Engineer: The target is a transferase from Micrococcales: MVRKAGRVEFEDDSGRVVRYDRHPNGGGLVSPRAVVDPDASIAPTAYVEEGAHVGRRTTVGEGSWVDQGVSVGVGVRVGGNVHLGPGTWVGDHARIGSRAKVGAGVVVEPGAHVGPDTLVPDGALVTGGRDARTAGRRDAA

The starting nanobody, numbered sequentially along its chain, is: QLQLVESGGGLVQAGGSLRLSCTASGSTISMGWFRQGPGKEREFVAVINVPSGSTYYVDSVKGRFTISRDNAKNTLYLQMNSLKSEDTAVYYCAAPERGPSFTIYWGKGTRVTVSS

Folding the sequences together gives this model.
Amino acid sequence: MVRKAGRVEFEDDSGRVVRYDRHPNGGGLVSPRAVVDPDASIAPTAYVEEGAHVGRRTTVGEGSWVDQGVSVGVGVRVGGNVHLGPGTWVGDHARIGSRAKVGAGVVVEPGAHVGPDTLVPDGALVTGGRDARTAGRRDAA
Amino acid sequence: QLQLVESGGGLVQAGGSLRLSCTASGSTISMGWFRQGPGKEREFVAVINVPSGSTYYVDSVKGRFTISRDNAKNTLYLQMNSLKSEDTAVYYCAAPERGPSFTIYWGKGTRVTVSS
Repeated sequence: MVRKAGRVEFEDDSGRVVRYDRHPNGGGLVSPRAVVDPDASIAPTAYVEEGAHVGRRTTVGEGSWVDQGVSVGVGVRVGGNVHLGPGTWVGDHARIGSRAKVGAGVVVEPGAHVGPDTLVPDGALVTGGRDARTAGRRDAA
Repeated sequence: QLQLVESGGGLVQAGGSLRLSCTASGSTISMGWFRQGPGKEREFVAVINVPSGSTYYVDSVKGRFTISRDNAKNTLYLQMNSLKSEDTAVYYCAAPERGPSFTIYWGKGTRVTVSS
């Protein structure tokens, strides 16, 4: 396995080097300390931070940011320009609409839908199936 | 069924420290601490990704609280330093379990009271 091909490095404000590899499915930037299934599709301008997990058949759209320690299940659809805040859990087959801003420590239950342009506050629970109870609201700004 | 048992809560003076523990009955991919203060909704405190060790905190506890895990004991810790009265809450351990239905398991909670 050739891990150094496609490595991308950035220097953060503290002088620490942050490294990414290009994911073979979609070409997105994936931390070497993330676990992204080969069958997950990560768009070229999306990135996945250290400690994150992304399950098989999940898609992450352009410009989206899977932040540190996020766990994304199987068959999830993450739209474009989405932020999944640190430590968020996204259950299998959930759908996260484009431009949603999901806070830290959010729980998105399996099959739940977060609408496009929705703001989901830190620690919120987004219920799946019959009733999508969420504290989120549209962010028009 | 994953079971989570918290311990280590108690009464402490402002500026003091406590260490919470949570023992899990089985394997998990992530574990976290949540808290519910008097008259408030349950809120996120901190989370750790189990395989990588990566951690994240709500802003109000950054620099004061440290989440960690002993993988051999299947035990999650929350070291709470420089405690403030607003940290008074019931602290819950939580973890997701992957399966046909993504289930979140919650402990019963351990009470932390910070007196001024």

Analyst: All structures and binding outcomes here are computational predictions, and none has been measured.

Engineer: What does S to M at binder position 30 do?

Analyst: It is predicted to be harmful. Serine hydrogen-bonds to target W89 and rests against it, whereas methionine yields no reliably modelled complex. The longer side chain may not fit there.

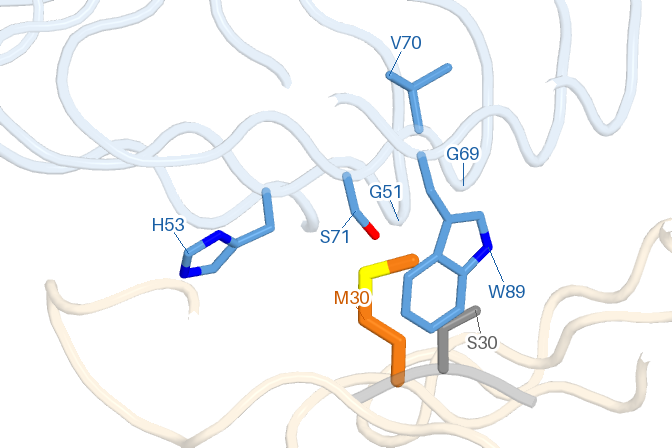
S to M at position 30 near target S71 and W89, with the old side chain gray, the new one orange and target residues blue. Each close-up shows one of several predicted models, with close polar atoms joined by dashes; some don't hold up in repeat predictions, and the text doesn't count them.

Engineer: And G to P at position 32 with F to E at 102?

Analyst: The predicted effect is negative. Binder G32 grazes target W89, and F102 lies against target W89, V90 and G91. The variant's placement is uncertain, and neither substitution can be blamed alone.

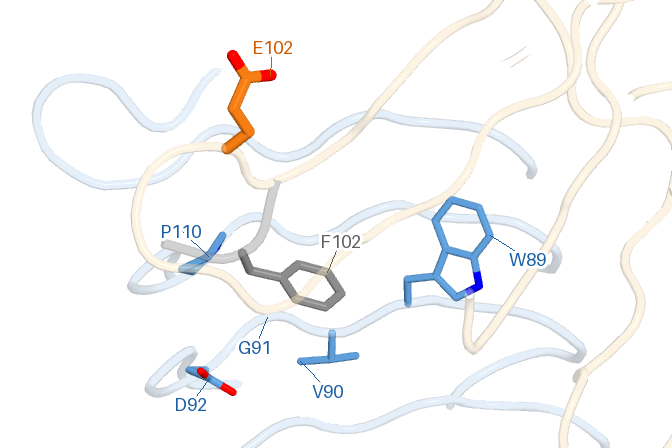
F to E at position 102, overlaid on the earlier pose, near target W89, V90 and G91.

Engineer: What about P to F at position 96 with R to D at 98?

Analyst: The pair is predicted to be helpful and gives the new parent sequence. Proline contacts target W89, while phenylalanine also reaches S71, V72 and V90. Position 98 makes no lasting contact either way, so broader hydrophobic packing is the likelier cause, though it isn't isolated here.

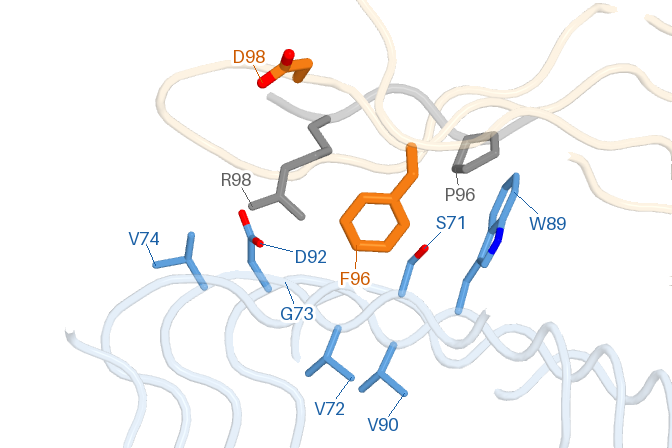
P to F at position 96 and R to D at 98, with target S71, V72, W89 and V90.

Engineer: How does S to R at position 30 fare?

Analyst: It is predicted to be very harmful. Serine sits against target W89, and with arginine no dependable binding arrangement emerges. A long, charged side chain probably crowds this spot.

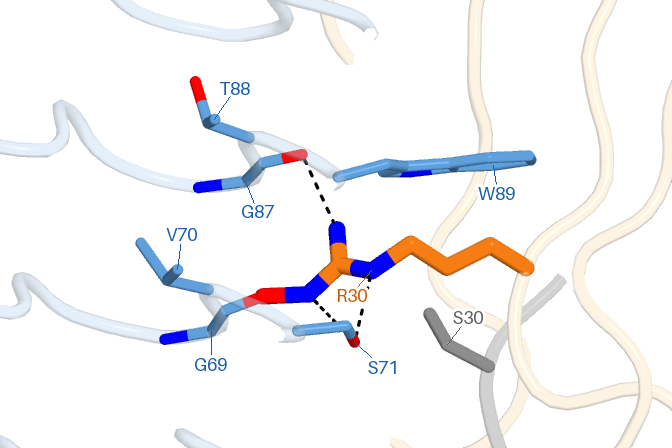
S to R at position 30, near target G69, S71 and W89.

Engineer: And S to A at position 30 with S to Y at 101?

Analyst: This round's predicted effect is negative. Alanine keeps the contact with target W89, but tyrosine loses the hydrogen bond from binder S101 to target D92. Either substitution could contribute.

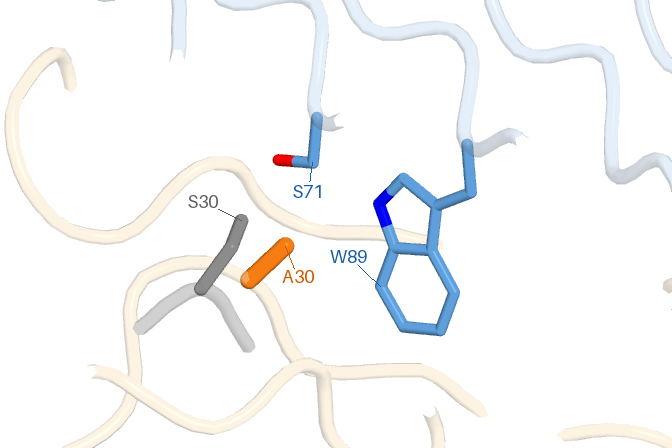
S to A at position 30, beside target S71 and W89.

Engineer: What of N to T at position 49, S to I at 52 and T to N at 103?

Analyst: Together they are predicted to be helpful, and all enter the parent sequence. Position 49 trades a hydrogen bond to the backbone of target G51 for packing against G69. Isoleucine reaches target R33, which serine doesn't hold, while binder N103 has no stable partner. Added packing may outweigh the lost hydrogen bonds, including binder S101's to target D92.

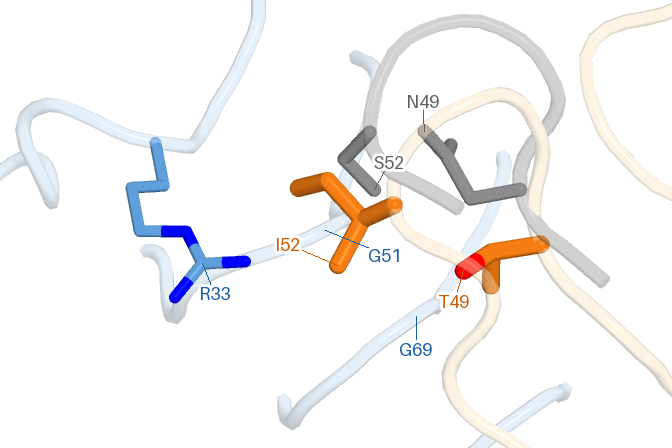
N to T at position 49 and S to I at 52, with target R33, G51 and G69.

Engineer: What does S to Y at position 101 do alone?

Analyst: It is predicted to be harmless but brings no gain, so serine stays. Both residues only brush target D92, suggesting there is little to lose.

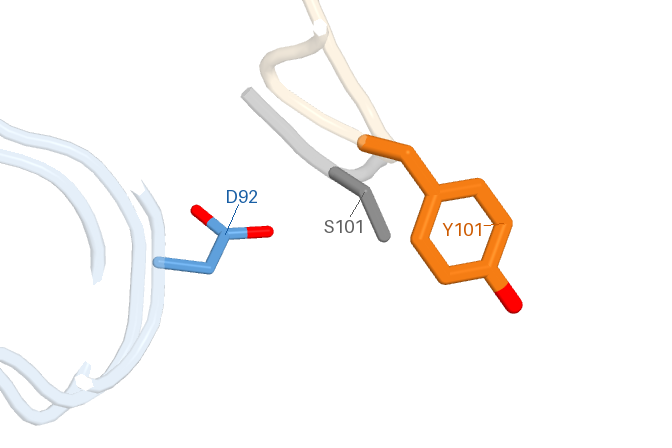
S to Y at position 101, near target D92.

Engineer: And S to I at position 30?

Analyst: The predicted effect is strongly negative. Serine's hydrogen bond and close fit with target W89 give way to an uncertain complex. Isoleucine lacks the hydroxyl and, like methionine and arginine, may be too bulky.

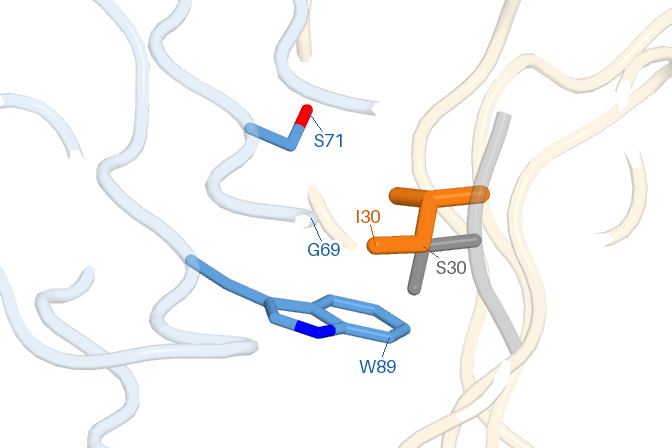
S to I at position 30, with target G69, S71 and W89.

Engineer: How about I to S at position 52, F to P at 96 and I to R at 104?

Analyst: That combination is predicted to be very harmful. In the parent sequence, I52 meets target R33, F96 covers the patch around target V72 and W89, and I104 touches target W89 and V107. The variant can't be placed reliably, plausibly because so much hydrophobic packing goes at once.

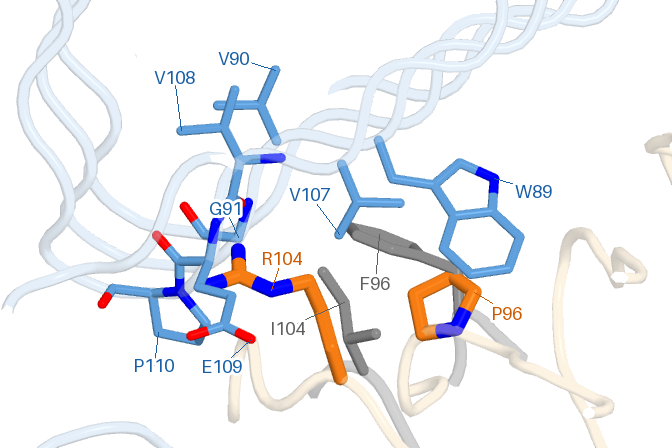
F to P at position 96 and I to R at 104, overlaid on the earlier pose, near target W89, V90 and V107.

Engineer: What happens with F to W at position 96?

Analyst: A large negative effect is predicted. Tryptophan keeps contact with target S71, V72, G73 and W89 but loses V90. Its larger ring may seat less well than phenylalanine's.

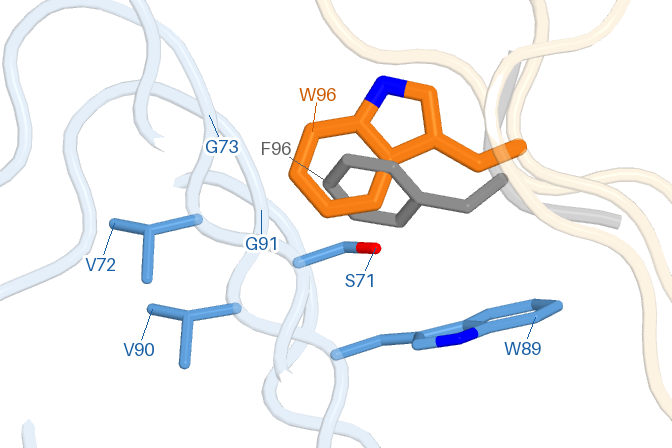
F to W at position 96, with target S71, V72, G73, W89 and V90.

Engineer: And S to M at position 30 with Y to A at 56?

Analyst: They are predicted to be very harmful, leaving no trustworthy model of the complex. Binder Y56 hydrogen-bonds to target Q68 and lies against Q68, P86 and G87. Alanine has neither ring nor hydroxyl, but its share is unclear, since methionine also removes serine's bond to target W89.

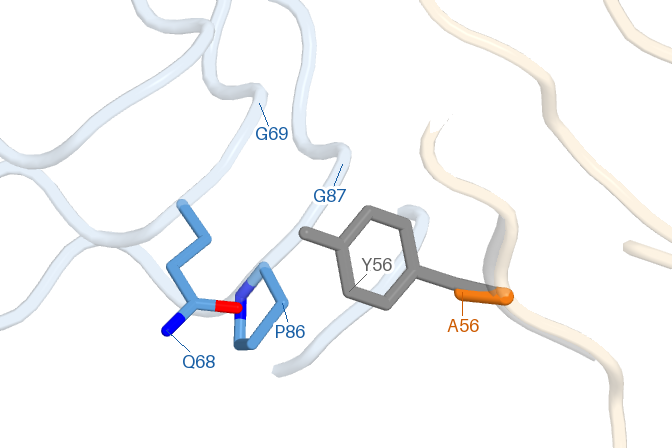
Y to A at position 56, overlaid on the earlier pose, near target Q68, P86 and G87.

Engineer: What does F to E at position 102 do alone?

Analyst: It is predicted to be helpful and joins the parent sequence. Here phenylalanine contacts target G55 and G73, with a backbone hydrogen bond to D92, while glutamate merely skims target P110. However, binder N103 now rests on target G91 and hydrogen-bonds to D92's backbone and side chain, so the benefit may be indirect. The earlier loss with this substitution could reflect the accompanying proline or the different parent sequence.

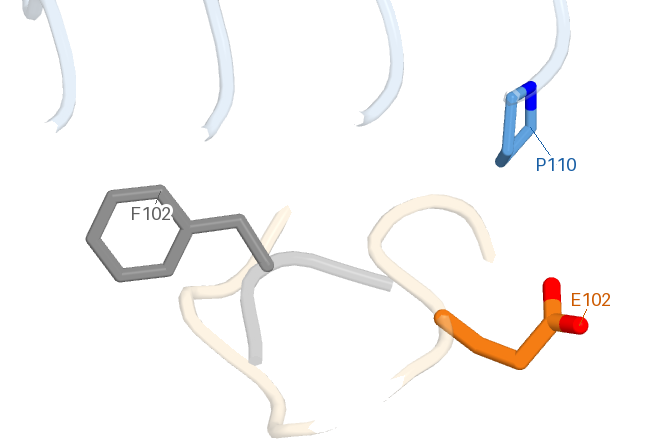
F to E at position 102 near target P110, with the old binder overlaid on the new pose.

Engineer: And S to Y at position 101 in this parent sequence?

Analyst: Now the predicted effect is negative. Both residues still only graze target D92, so the contacts don't explain it.

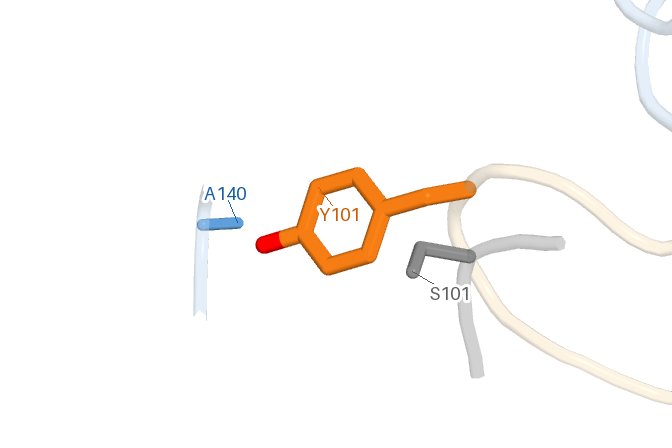
S to Y at position 101, with target A140.

Engineer: What about S to I at position 30, E to L at 102 and I to N at 104?

Analyst: This round is predicted to be very harmful, with the binder's placement unresolved. Binder E102 hardly touches the target, but S30 bonds to target W89, and asparagine puts a polar group where I104 meets target W89 and V107. Isoleucine at 30 might alone account for the loss.

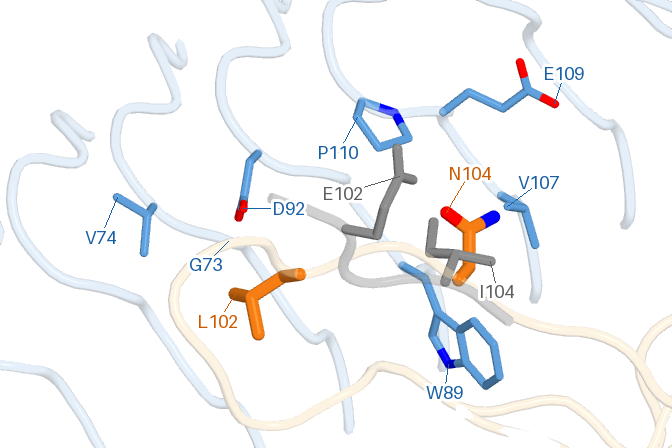
I to N at position 104 and E to L at 102, near target W89, V107 and P110.

Engineer: And M to N at position 31, T to Y at 49 and S to R at 101?

Analyst: The predicted effect is strongly negative, and no convincing complex emerges. Binder M31 and S101 lightly touch target W89 and D92 respectively, while T49 sits against target G69. Tyrosine may be too large there, though the substitutions can't be separated.

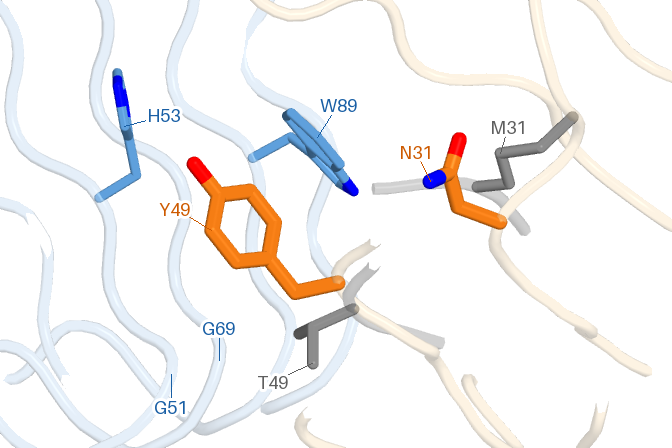
T to Y at position 49 and M to N at 31, with target G51, H53, G69 and W89.

Engineer: How does I to F at position 104 fare?

Analyst: It is predicted to be very harmful. Phenylalanine keeps target W89 and V107 and adds G91, E109 and P110, yet binder Y56 loses its packing against target Q68. The ring may gain neighbours at the expense of the fit elsewhere.

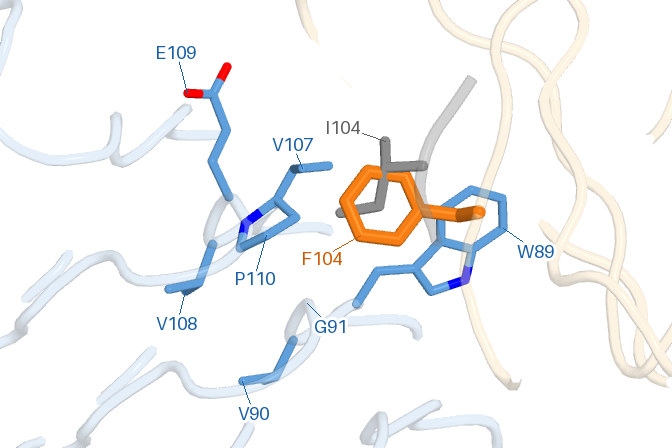
I to F at position 104, near target W89, G91, V107, E109 and P110.

Engineer: What about T to N at position 49, I to S at 52 and F to I at 96?

Analyst: A strongly negative effect is predicted. Positions 49 and 52 keep only glancing contacts, and isoleucine at 96 holds just target W89. The binder shifts, and its N103 loses target G91 and D92. New contacts, including a hydrogen bond from binder E102 to target H53, apparently don't compensate.

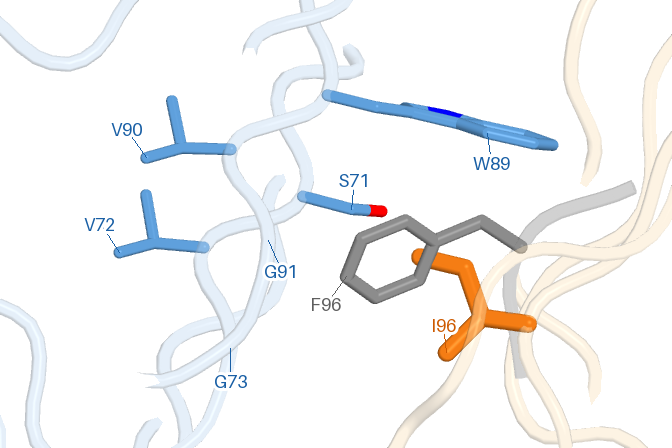
F to I at position 96, with target S71, V72, G73, W89 and V90.

Engineer: Which design is best overall?

Analyst: The one carrying T49, I52, F96, D98, E102 and N103. It is predicted to be far better than the start, with a confidently modelled interface: QLQLVESGGGLVQAGGSLRLSCTASGSTISMGWFRQGPGKEREFVAVITVPIGSTYYVDSVKGRFTISRDNAKNTLYLQMNSLKSEDTAVYYCAAFEDGPSENIYWGKGTRVTVSS

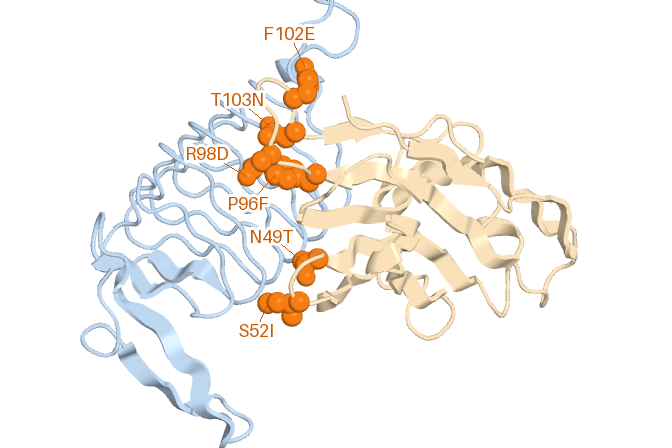
The whole final complex, with the target pale blue, the binder pale orange and side chains that differ from the start as orange spheres.

Engineer: What does this target want from a binder?

Analyst: The predictions favor a close fit around target W89: a small, hydrogen-bonding serine at binder position 30, phenylalanine at 96 reaching target S71, V72, G73 and V90, and isoleucine at 104 bridging to target V107.

Around that core, they favor binder Y56 bonding to target Q68, T49 against target G69, I52 against target R33, and N103 bonding to target D92 with E102 beside it. Of these, only E102 is tested alone.

They argue against bulk at binder position 30, tyrosine at 101, tryptophan at 96 and phenylalanine at 104. Near target W89, matching the shape appears to matter more than adding hydrophobic surface.